# Reading a Helical Interface: A Minibinder on an ESAT-6-like Protein

The target is an ESAT-6-like protein from Mycobacteriaceae, a member of a family of small, helical proteins. The binder is a minibinder of 82 residues. Every structure and every binding effect described here is computed; none has been measured.

Target sequence: MADNILYNFGANAGSLTDINGMLNNIQEVRQDISSIFTTLMSVYEGEGAAALSAAHQRIDGMLDEAVNTTVNTQKQAQDQQDAMQSLDRANAAAF

Starting binder sequence: DPALIEILLSAFPILVQAFERFLEDNGIDPRRVRRVRRILARAQRAIDEAAERGDVDKILEKLVDALRPVVAVLVGDDDDDD

Predicted structure:
Amino acid sequence: MADNILYNFGANAGSLTDINGMLNNIQEVRQDISSIFTTLMSVYEGEGAAALSAAHQRIDGMLDEAVNTTVNTQKQAQDQQDAMQSLDRANAAAF
Amino acid sequence: DPALIEILLSAFPILVQAFERFLEDNGIDPRRVRRVRRILARAQRAIDEAAERGDVDKILEKLVDALRPVVAVLVGDDDDDD
């Protein structure tokens, strides 16, 4: 837990350390892919580059969806844990 | 995380298809086309293996690791370009 926060050294801290590391990796991949496509478009001008530009936009949207999925999975797990804690407390009170 | 793995596995074929169209549309010489295709095929196998293990970090690593040598082949800015 604290160790995983140290692995997020220099970045905005998230709520869960493993998920935070995953979010950082996805964002780094998005930046690397963007740089790669920019490099290709600077060298290969013209109509042939249009397919790369369209694919870049599509792939970046999919990586953004991956970020959202990762965040939503963390939120759902937290909500389920909160609900289970409330249920467990209610059950314990009945005994 | 199965949903995350499915998103990433879906992204790579789109990337491959885009490079295939780029190679065709720009008339890239056959030697570079073969090298790019080999790099992408190797990456596909590595990504599939990582996905079987559920290793999302490795999938992400292999996505980028595929693209860097592809750029080097297409830009011709290192000693791999004869």
């Amino acid at each position: 837990m604290a160790d995983n926060i140290l692995y997020n050294f220099g970045a905005n801290a998230g709520s869960l350390t493993d998920i935070n590391g995953m979010l950082n990796n996805i964002q780094e991949v998005r930046q690397d892919i963007s740089s790669i496509f920019t490099t290709l478009m600077s060298v290969y001008e013209g109509e042939g580059a249009a397919a790369l530009s369209a694919a870049h936009q599509r792939i970046d949207g999919m990586l953004d969806e991956a970020v959202n999925t990762t965040v939503n999975t963390q939120k759902q797990a937290q909500d389920q844990q909160d609900a289970m804690q409330s249920l467990d407390r209610a059950n314990a009170a009945a005994f | 995380d199965p949903a995350l793995i499915e998103i990433l596995l879906s992204a790579f074929p789109i990337l491959v298809q885009a490079f295939e169209r780029f190679l065709e549309d720009n008339g890239i010489d056959p030697r570079r086309v073969r090298r790019v295709r080999r790099i992408l095929a190797r990456a596909q196998r590595a990504i599939d293996e990582a996905a079987e293990r559920g290793d999302v970090d490795k999938i992400l690593e292999k996505l980028v690791d595929a693209l860097r040598p592809v750029v080097a082949v297409l830009v011709g800015d290192d000693d791999d370009d004869d």

## The site

The target's site runs along helical stretches on either side of a short loop at Tyr44 and Glu45. Much of it is greasy: Met22, Ile26, Val29, Ile36, Phe37, Leu40 and Met62 are all there. Charged residues such as Asp32, Glu47 and Glu65 lie among them. The binder covers it with helix 1 and helix 3. The starting design is the first parent sequence; a replacement set is carried forward only when it is predicted to beat the parent.

## Helix 3 along the greasy strip

Start with V71K plus D78P. Binder Val71, on helix 3, rests against target Ile36 and Leu40, while Asp78, in the tail, has no steady contact. How does this variant stack up against the parent sequence on binding? It is predicted to come out ahead, so both replacements are carried forward. Lys71 still covers Ile36 and Leu40 and adds Thr39, perhaps because its long carbon chain reaches further. Pro78 touches nothing steadily, and the two effects are not separated.

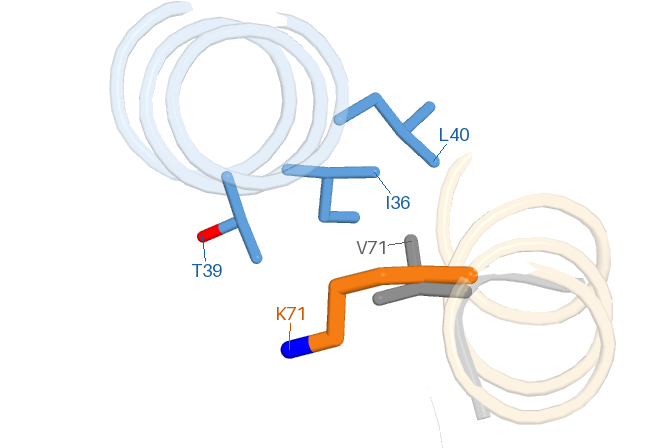
V71K beside target Ile36, Thr39 and Leu40, with the old side chain in gray, the new one in orange and the target's residues in blue. Only one of the repeated predictions is pictured each time, with dashes for its possible hydrogen bonds; the discussion ignores those that don't recur across predictions.

Next comes D1L plus L60Q plus L67Y. Asp1 only grazes target Thr69 and Thr73. Leu60 sits among Asn25, Ile26 and Val29, and Leu67 among Ile33, Ile36 and Phe37. Does this set bring about stronger binding than the parent's? No, the predicted binding is far weaker, and the parent stays. The model no longer settles on a reliable docked arrangement, so there are no new contacts to read. One plausible factor is polar Gln60 facing Ile26 and Val29.

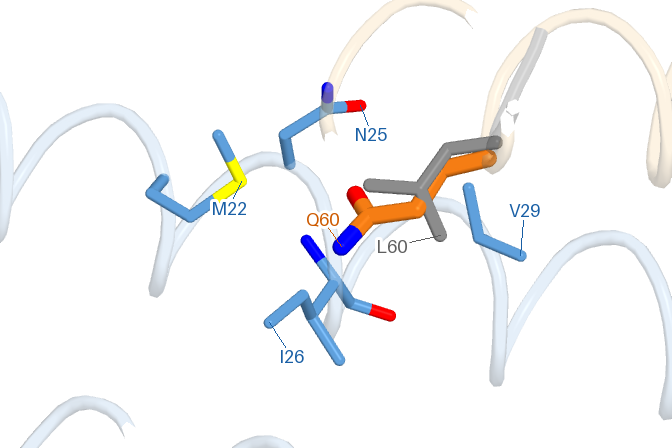
L60Q, laid onto the earlier design's pose, near target Met22, Asn25, Ile26 and Val29.

## Helix 1 and helix 3 together

This round joins I7E, F19W and V64I. Ile7 lies against target Met62, Glu65 and Ala66; Phe19 fills a space lined by Phe37, Leu40 and Leu52; Val64 meets Val29 and Asp32. Would the binder attach to the target better than before? No, it is expected to attach far less well, and the parent is kept. No trustworthy interface emerges. Glu7 would bring negative charge near target Glu65, a likely cost, though the other two replacements may share the blame.

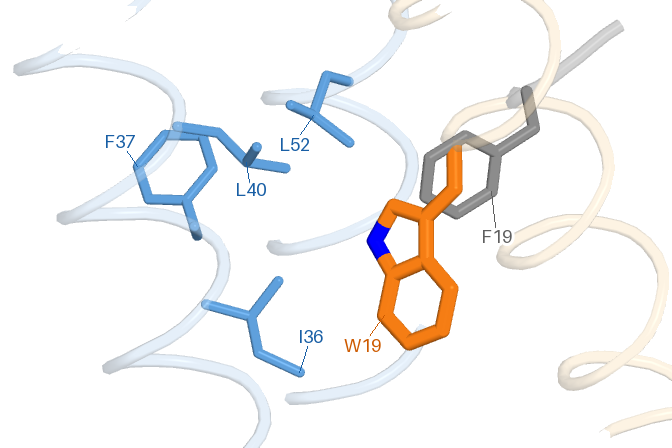
F19W near target Ile36, Phe37, Leu40 and Leu52.

Now take A11Y plus F22L plus K71S plus L74D. Ala11 rests on target Met62, Phe22 on Tyr44, Gly48 and Leu52, and Lys71 on Ile36, Thr39 and Leu40. Leu74 covers Leu40 and Tyr44, and its backbone hydrogen-bonds to Tyr44. Does the set weaken or strengthen binding? It weakens it greatly, by prediction, and the parent remains. The modelled complex loses its definition. A charged Asp74 beside Leu40 is one probable problem among four changes.

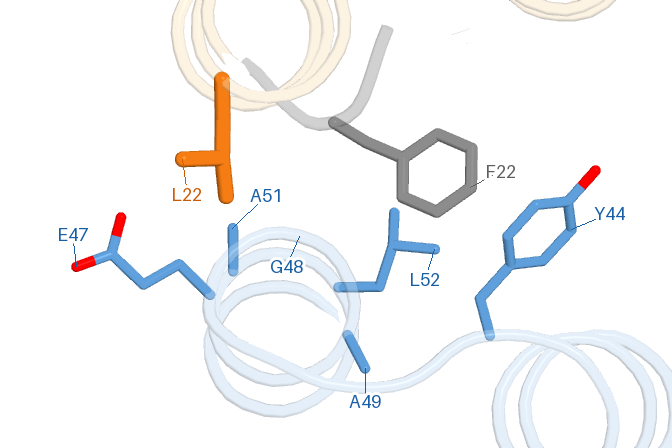
F22L, laid onto the earlier design's pose, near target Tyr44, Glu47, Gly48, Ala49, Ala51 and Leu52.

What about L15Y plus L67A plus L74F? Leu15 touches target Phe37 and Ile59, while Leu67 and Leu74 hold the helix 3 contacts already described. What verdict suits this set? Unfavourable: modelled binding drops far below the parent's, which stays in place. Again the binder has no dependable placement. Ala67 is much smaller than leucine and may leave space near Ile33, Ile36 and Phe37, but the bulkier aromatics at 15 and 74 could matter as much.

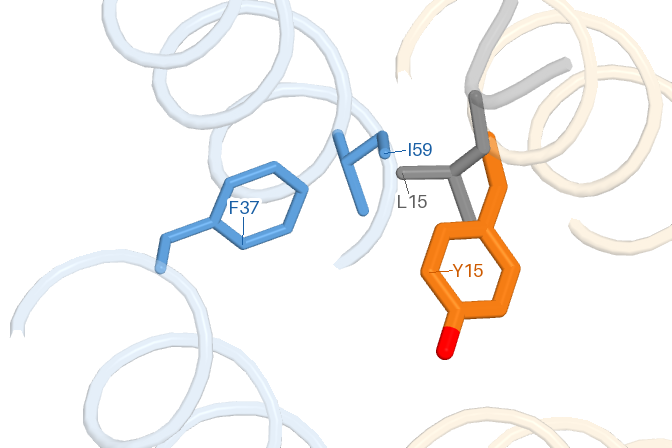
L15Y near target Phe37 and Ile59.

The next set is A11D plus F19N plus F22L, all on helix 1. The old residues touch Met62 (Ala11), Phe37, Leu40 and Leu52 (Phe19), and Tyr44, Gly48 and Leu52 (Phe22). Does this variant bind the target more tightly than the parent does? No, much less tightly, according to the prediction, and nothing is carried forward. The docking becomes uncertain. Asp11 and Asn19 both put polar groups where the parent has greasy contacts, which probably hurts.

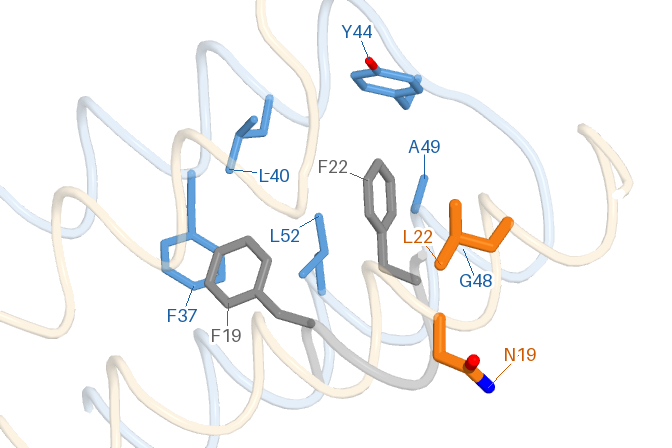
F19N and F22L, laid onto the earlier design's pose, near target Phe37, Leu40, Tyr44, Gly48, Ala49 and Leu52.

## Around the rim

L15I plus D57N is a gentler pair. Leu15 touches target Phe37 and Ile59; Asp57, on helix 3, hydrogen-bonds to Asn25. How does the pair stack up against the parent? Roughly level in predicted binding, so the parent stays. Ile15 keeps Ile59 but lets go of Phe37, while Asn57 keeps the hydrogen bond and also rests on Met22. The loss and the gain may offset each other.

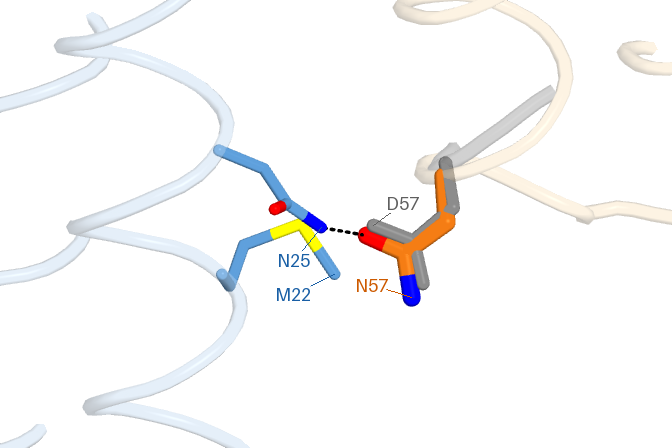
D57N near target Met22 and Asn25.

D1N plus I28Y turns to the binder's first residue and a loop. Asp1 grazes target Thr69 and Thr73, and Ile28 leans on Tyr44. Does the set give stronger binding? No, it is predicted to be weaker, and the parent holds. Yet Asn1 gains a hydrogen bond to Thr73, and Tyr28 both leans on and hydrogen-bonds to Tyr44. Leu74, meanwhile, loses its packing against Tyr44. The larger Tyr28 may crowd that spot, but the contacts alone don't settle it.

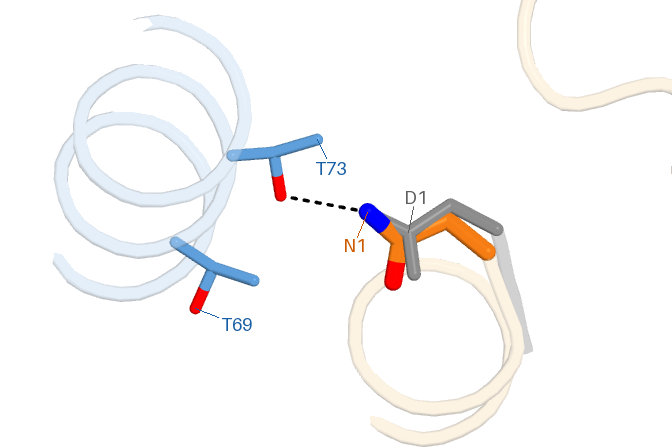
D1N near target Thr69 and Thr73.

In D25S plus L67A plus K71V, Asp25 sits close to target Glu47, a residue of like charge. Leu67 touches Ile33, Ile36 and Phe37, and Lys71 touches Ile36, Thr39 and Leu40. Does the binder attach better now? No, less well, the model suggests, and the parent is retained. Ser25 merely brushes Gly48, Ala67 reaches only Ile36, and Val71 keeps its predecessor's contacts. Leu74 again loses Tyr44. The shorter Ala67 is a reasonable suspect.

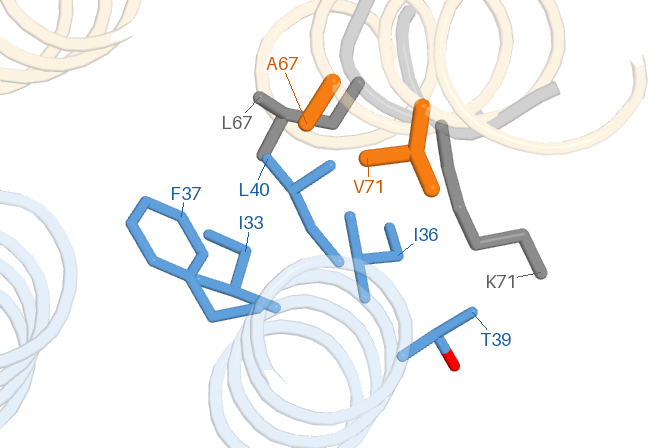
L67A and K71V near target Ile33, Ile36, Phe37, Thr39 and Leu40.

A18G plus D25K plus K71Q plus V75I follows. Ala18 skims target Ala51, Leu52 and Ala55; Asp25 still faces Glu47; Lys71 has its three contacts; Val75 touches Val43. Does the set weaken or strengthen binding? Neither: the prediction is about even, and the parent stays. Lys25 forms a salt bridge with Glu47, and Ile75 adds Thr39 and Leu40. Gln71, however, keeps only Ile36, and Ile14 loses Ile59 while Ile7 gains Thr69. Gains and losses may balance.

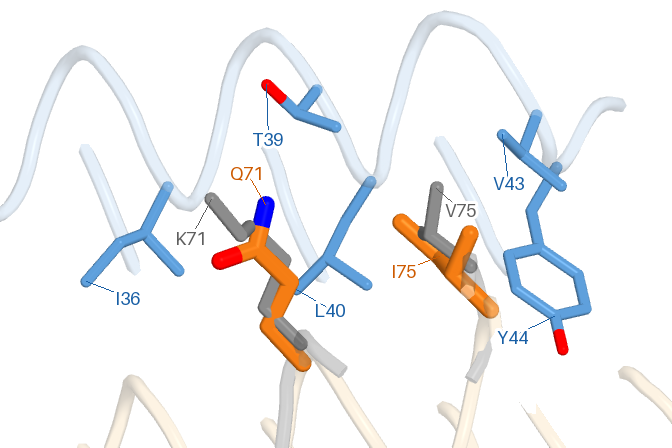
K71Q and V75I near target Ile36, Thr39, Leu40, Val43 and Tyr44.

## The phenylalanine pair on helix 1

Here the set is L15M plus F19A plus F22Q plus D57Y. In the parent, Leu15, Phe19 and Phe22 form a greasy run over target Ile59, Phe37, Leu40, Leu52 and Tyr44, and Asp57 hydrogen-bonds to Asn25. What verdict does it earn? Unfavourable, with a large predicted fall in binding; the parent stands. The pose can't be trusted. Losing two aromatic rings at once is a likely contributor, though not an isolated one.

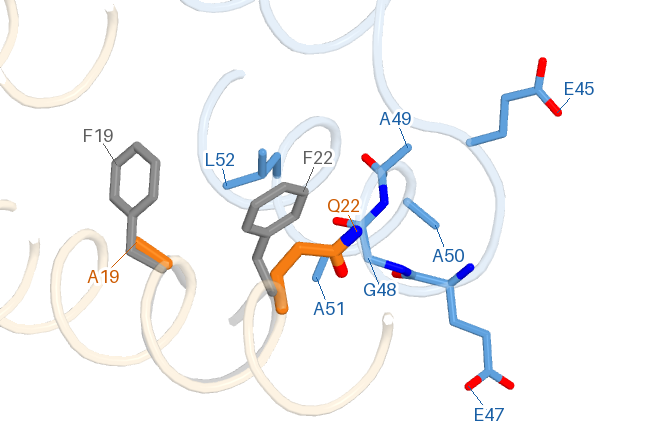
F19A and F22Q, laid onto the earlier design's pose, near target Glu45, Glu47, Gly48, Ala49, Ala50, Ala51 and Leu52.

A11I plus F19Y plus L74Y keeps a ring at position 19. Ala11 touches target Met62, Phe19 touches Phe37, Leu40 and Leu52, and Leu74 touches Leu40 and Tyr44. Does this variant bind more tightly than the parent? No, far less tightly by prediction, and the parent is unchanged. No clear interface survives. Tyr19 adds a polar hydroxyl in a greasy place, which may count against it, but all three side chains grow.

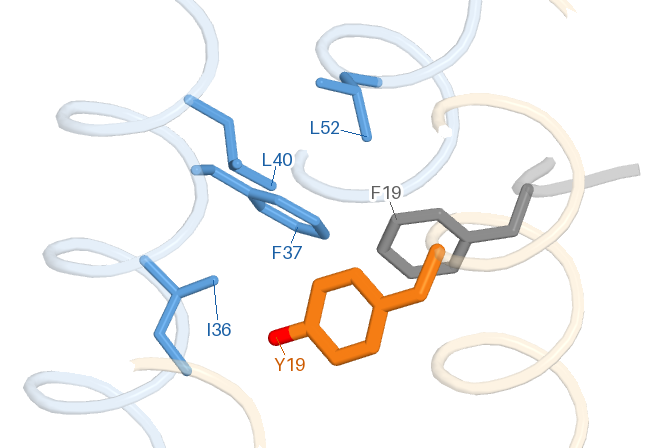
F19Y near target Ile36, Phe37, Leu40 and Leu52.

## The helix 3 leucines

L60M plus L67M swaps two leucines for another greasy residue. Leu60 touches target Asn25, Ile26 and Val29; Leu67 touches Ile33, Ile36 and Phe37. How does the variant compare with the parent? Behind it, in predicted binding, so the leucines stay. Both methionines keep every one of those contacts, so the contacts don't explain the drop. Methionine's greater flexibility is one possible reason.

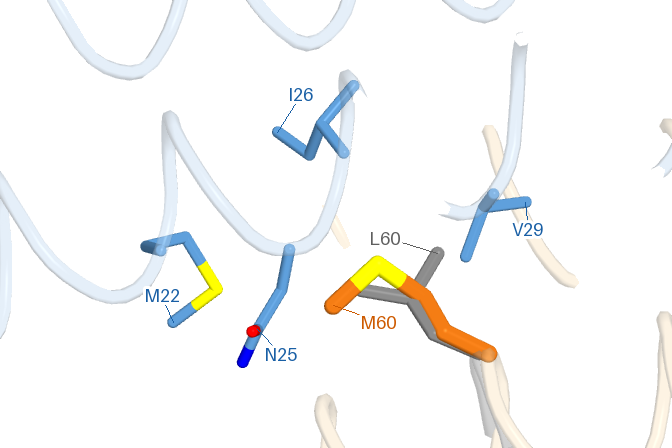
L60M near target Met22, Asn25, Ile26 and Val29.

## The ends of helix 1

L4V plus D25K plus D80N comes next. Leu4 touches target Met22 and Ala66, Asp25 faces like-charged Glu47, and Asp80 has no steady contact. Does the set bring stronger binding? Yes, stronger binding is predicted, and all three replacements join the parent sequence. Val4 now meets Thr69 instead. Lys25 rests on Glu47 and Gly48 and forms a salt bridge with Glu47, and the side chain of binder Asn26 hydrogen-bonds to the backbone of Glu45. Replacing a like charge with an opposite one probably helps, though the set doesn't isolate it.

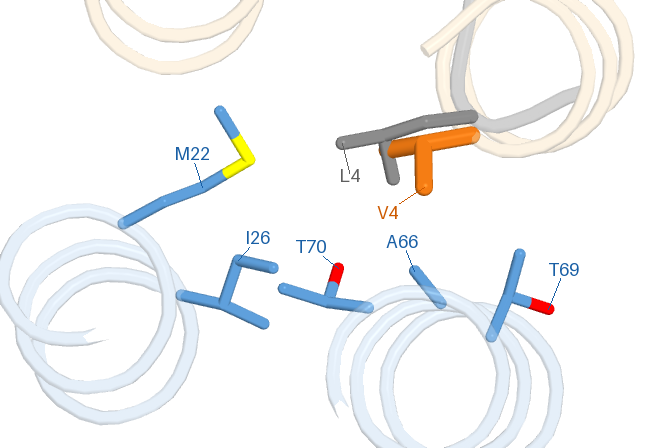
L4V near target Met22, Ile26, Ala66, Thr69 and Thr70.

S10P plus I14Y plus V64Y builds on that new parent. Ser10 grazes target Met62; Ile14 touches Ala55, Arg58, Ile59 and Met62; Val64 touches Val29 and Asp32. Is the binder expected to attach better? No, less well, and the parent stays. Pro10 still grazes Met62, Tyr14 loses Ile59 and Met62, and Tyr64 trades Val29 for Ile36. Ile7 and Leu8 gain contacts, but Ala11, Phe19 and Lys25 each lose one. The bulky tyrosines may disturb the fit.

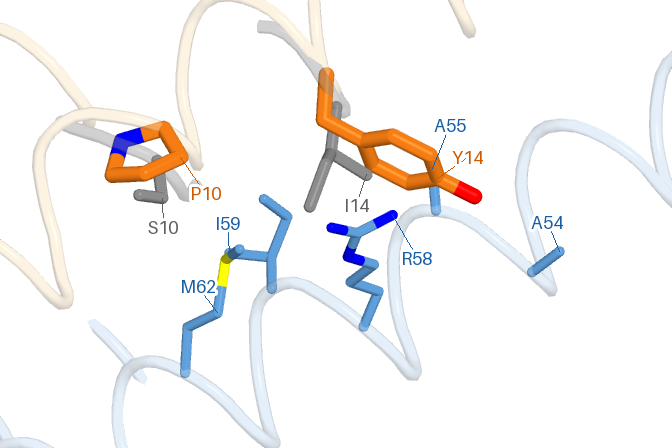
S10P and I14Y near target Ala54, Ala55, Arg58, Ile59 and Met62.

With A3V plus I14V plus K71Y, Ala3 brushes target Thr69, Ile14 has its four contacts, and Lys71 touches Ile36, Thr39 and Leu40. Does this weaken or strengthen binding? It weakens it greatly in the prediction, and the parent remains. Yet Val3 sits more firmly on Thr69, and Val14 and Tyr71 keep their predecessors' contacts. Lys25 loses Gly48, and Asn26 loses its hydrogen bond to the backbone of Glu45. Those losses seem too small to account for so large a drop.

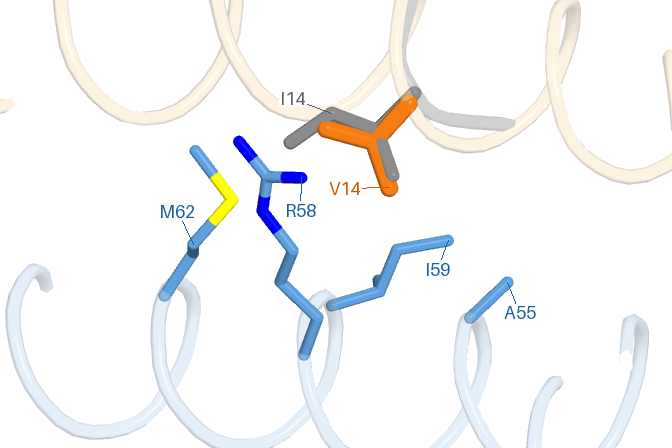
I14V near target Ala55, Arg58, Ile59 and Met62.

D1S plus S10G plus A18G plus E52R mostly touches the periphery. Asp1 hydrogen-bonds to target Thr73, Ser10 grazes Met62, Ala18 skims Ala51, Leu52 and Ala55, and Glu52, on helix 2, has no steady contact. What verdict for binding? Favourable: predicted binding goes up, and all four are carried forward. Ser1 loses its contact, Gly10 and Gly18 keep their light touches, and Arg52 still reaches nothing. Asn26 gains a hydrogen bond to the backbone of Gly48 and Leu67 gains Phe37, while Lys25 loses Gly48. The contacts don't show which replacement matters.

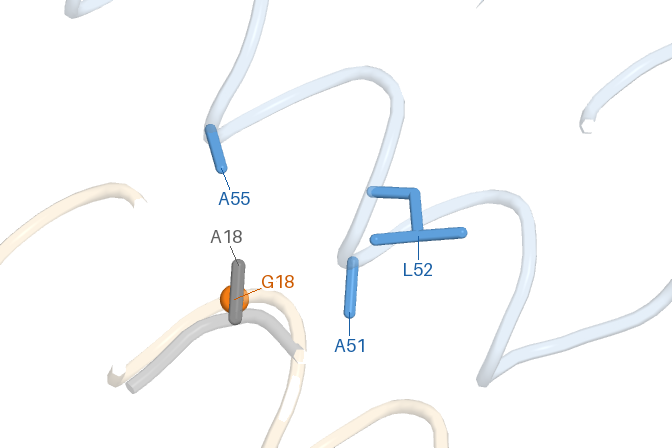
A18G near target Ala51, Leu52 and Ala55.

This latest parent is the overall best, predicted to bind far better than the starting design. It carries V71K, D78P, L4V, D25K, D80N, D1S, S10G, A18G and E52R.

Final binder sequence: SPAVIEILLGAFPILVQGFERFLEKNGIDPRRVRRVRRILARAQRAIDEAARRGDVDKILEKLVDALRPVKAVLVGDPDNDD

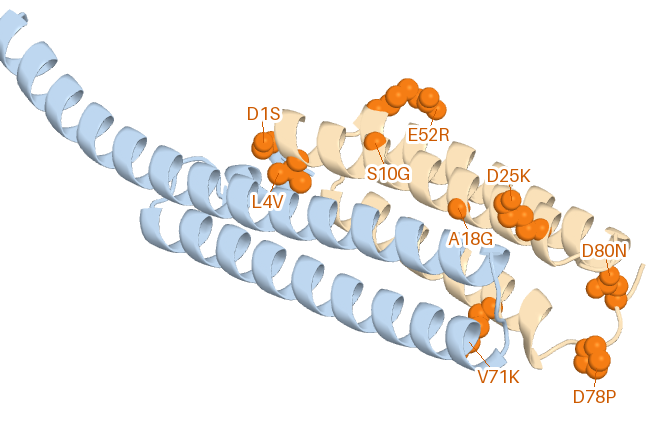
The whole final complex, with the target in pale blue, the binder in pale orange and the side chains that differ from the start as orange spheres.

## What this target wants from a binder

The predictions favor a greasy core on two helices. On helix 1, that means Ile7, Ala11, Ile14, Leu15, Phe19 and Phe22; on helix 3, Leu60, Val64, Leu67 and Leu74. Phe19 and Phe22 look least replaceable: every set that changes either is predicted to do far worse. Sets changing Ala11 or Leu74 fare just as badly, so a small residue at 11 and leucine at 74 are the safer choices. Position 15 is more forgiving, since isoleucine appears in a level set.

At the rim, charge deserves attention. Lysine at 25 suits target Glu47, appearing in one level set and one improved one, and Arg68 pairs with target Asp32, though no round tests it. Asp57 or Asn57 can hydrogen-bond to target Asn25. At 71, lysine is the favored choice, while serine and tyrosine appear only in much weaker sets.

What the predictions advise against is polar or charged groups in the core, shortened leucines, and extra bulk where the fit is already close. Matching contacts are no guarantee either, as the methionine pair shows. Because every round combines replacements, these are leanings for each position, not proofs.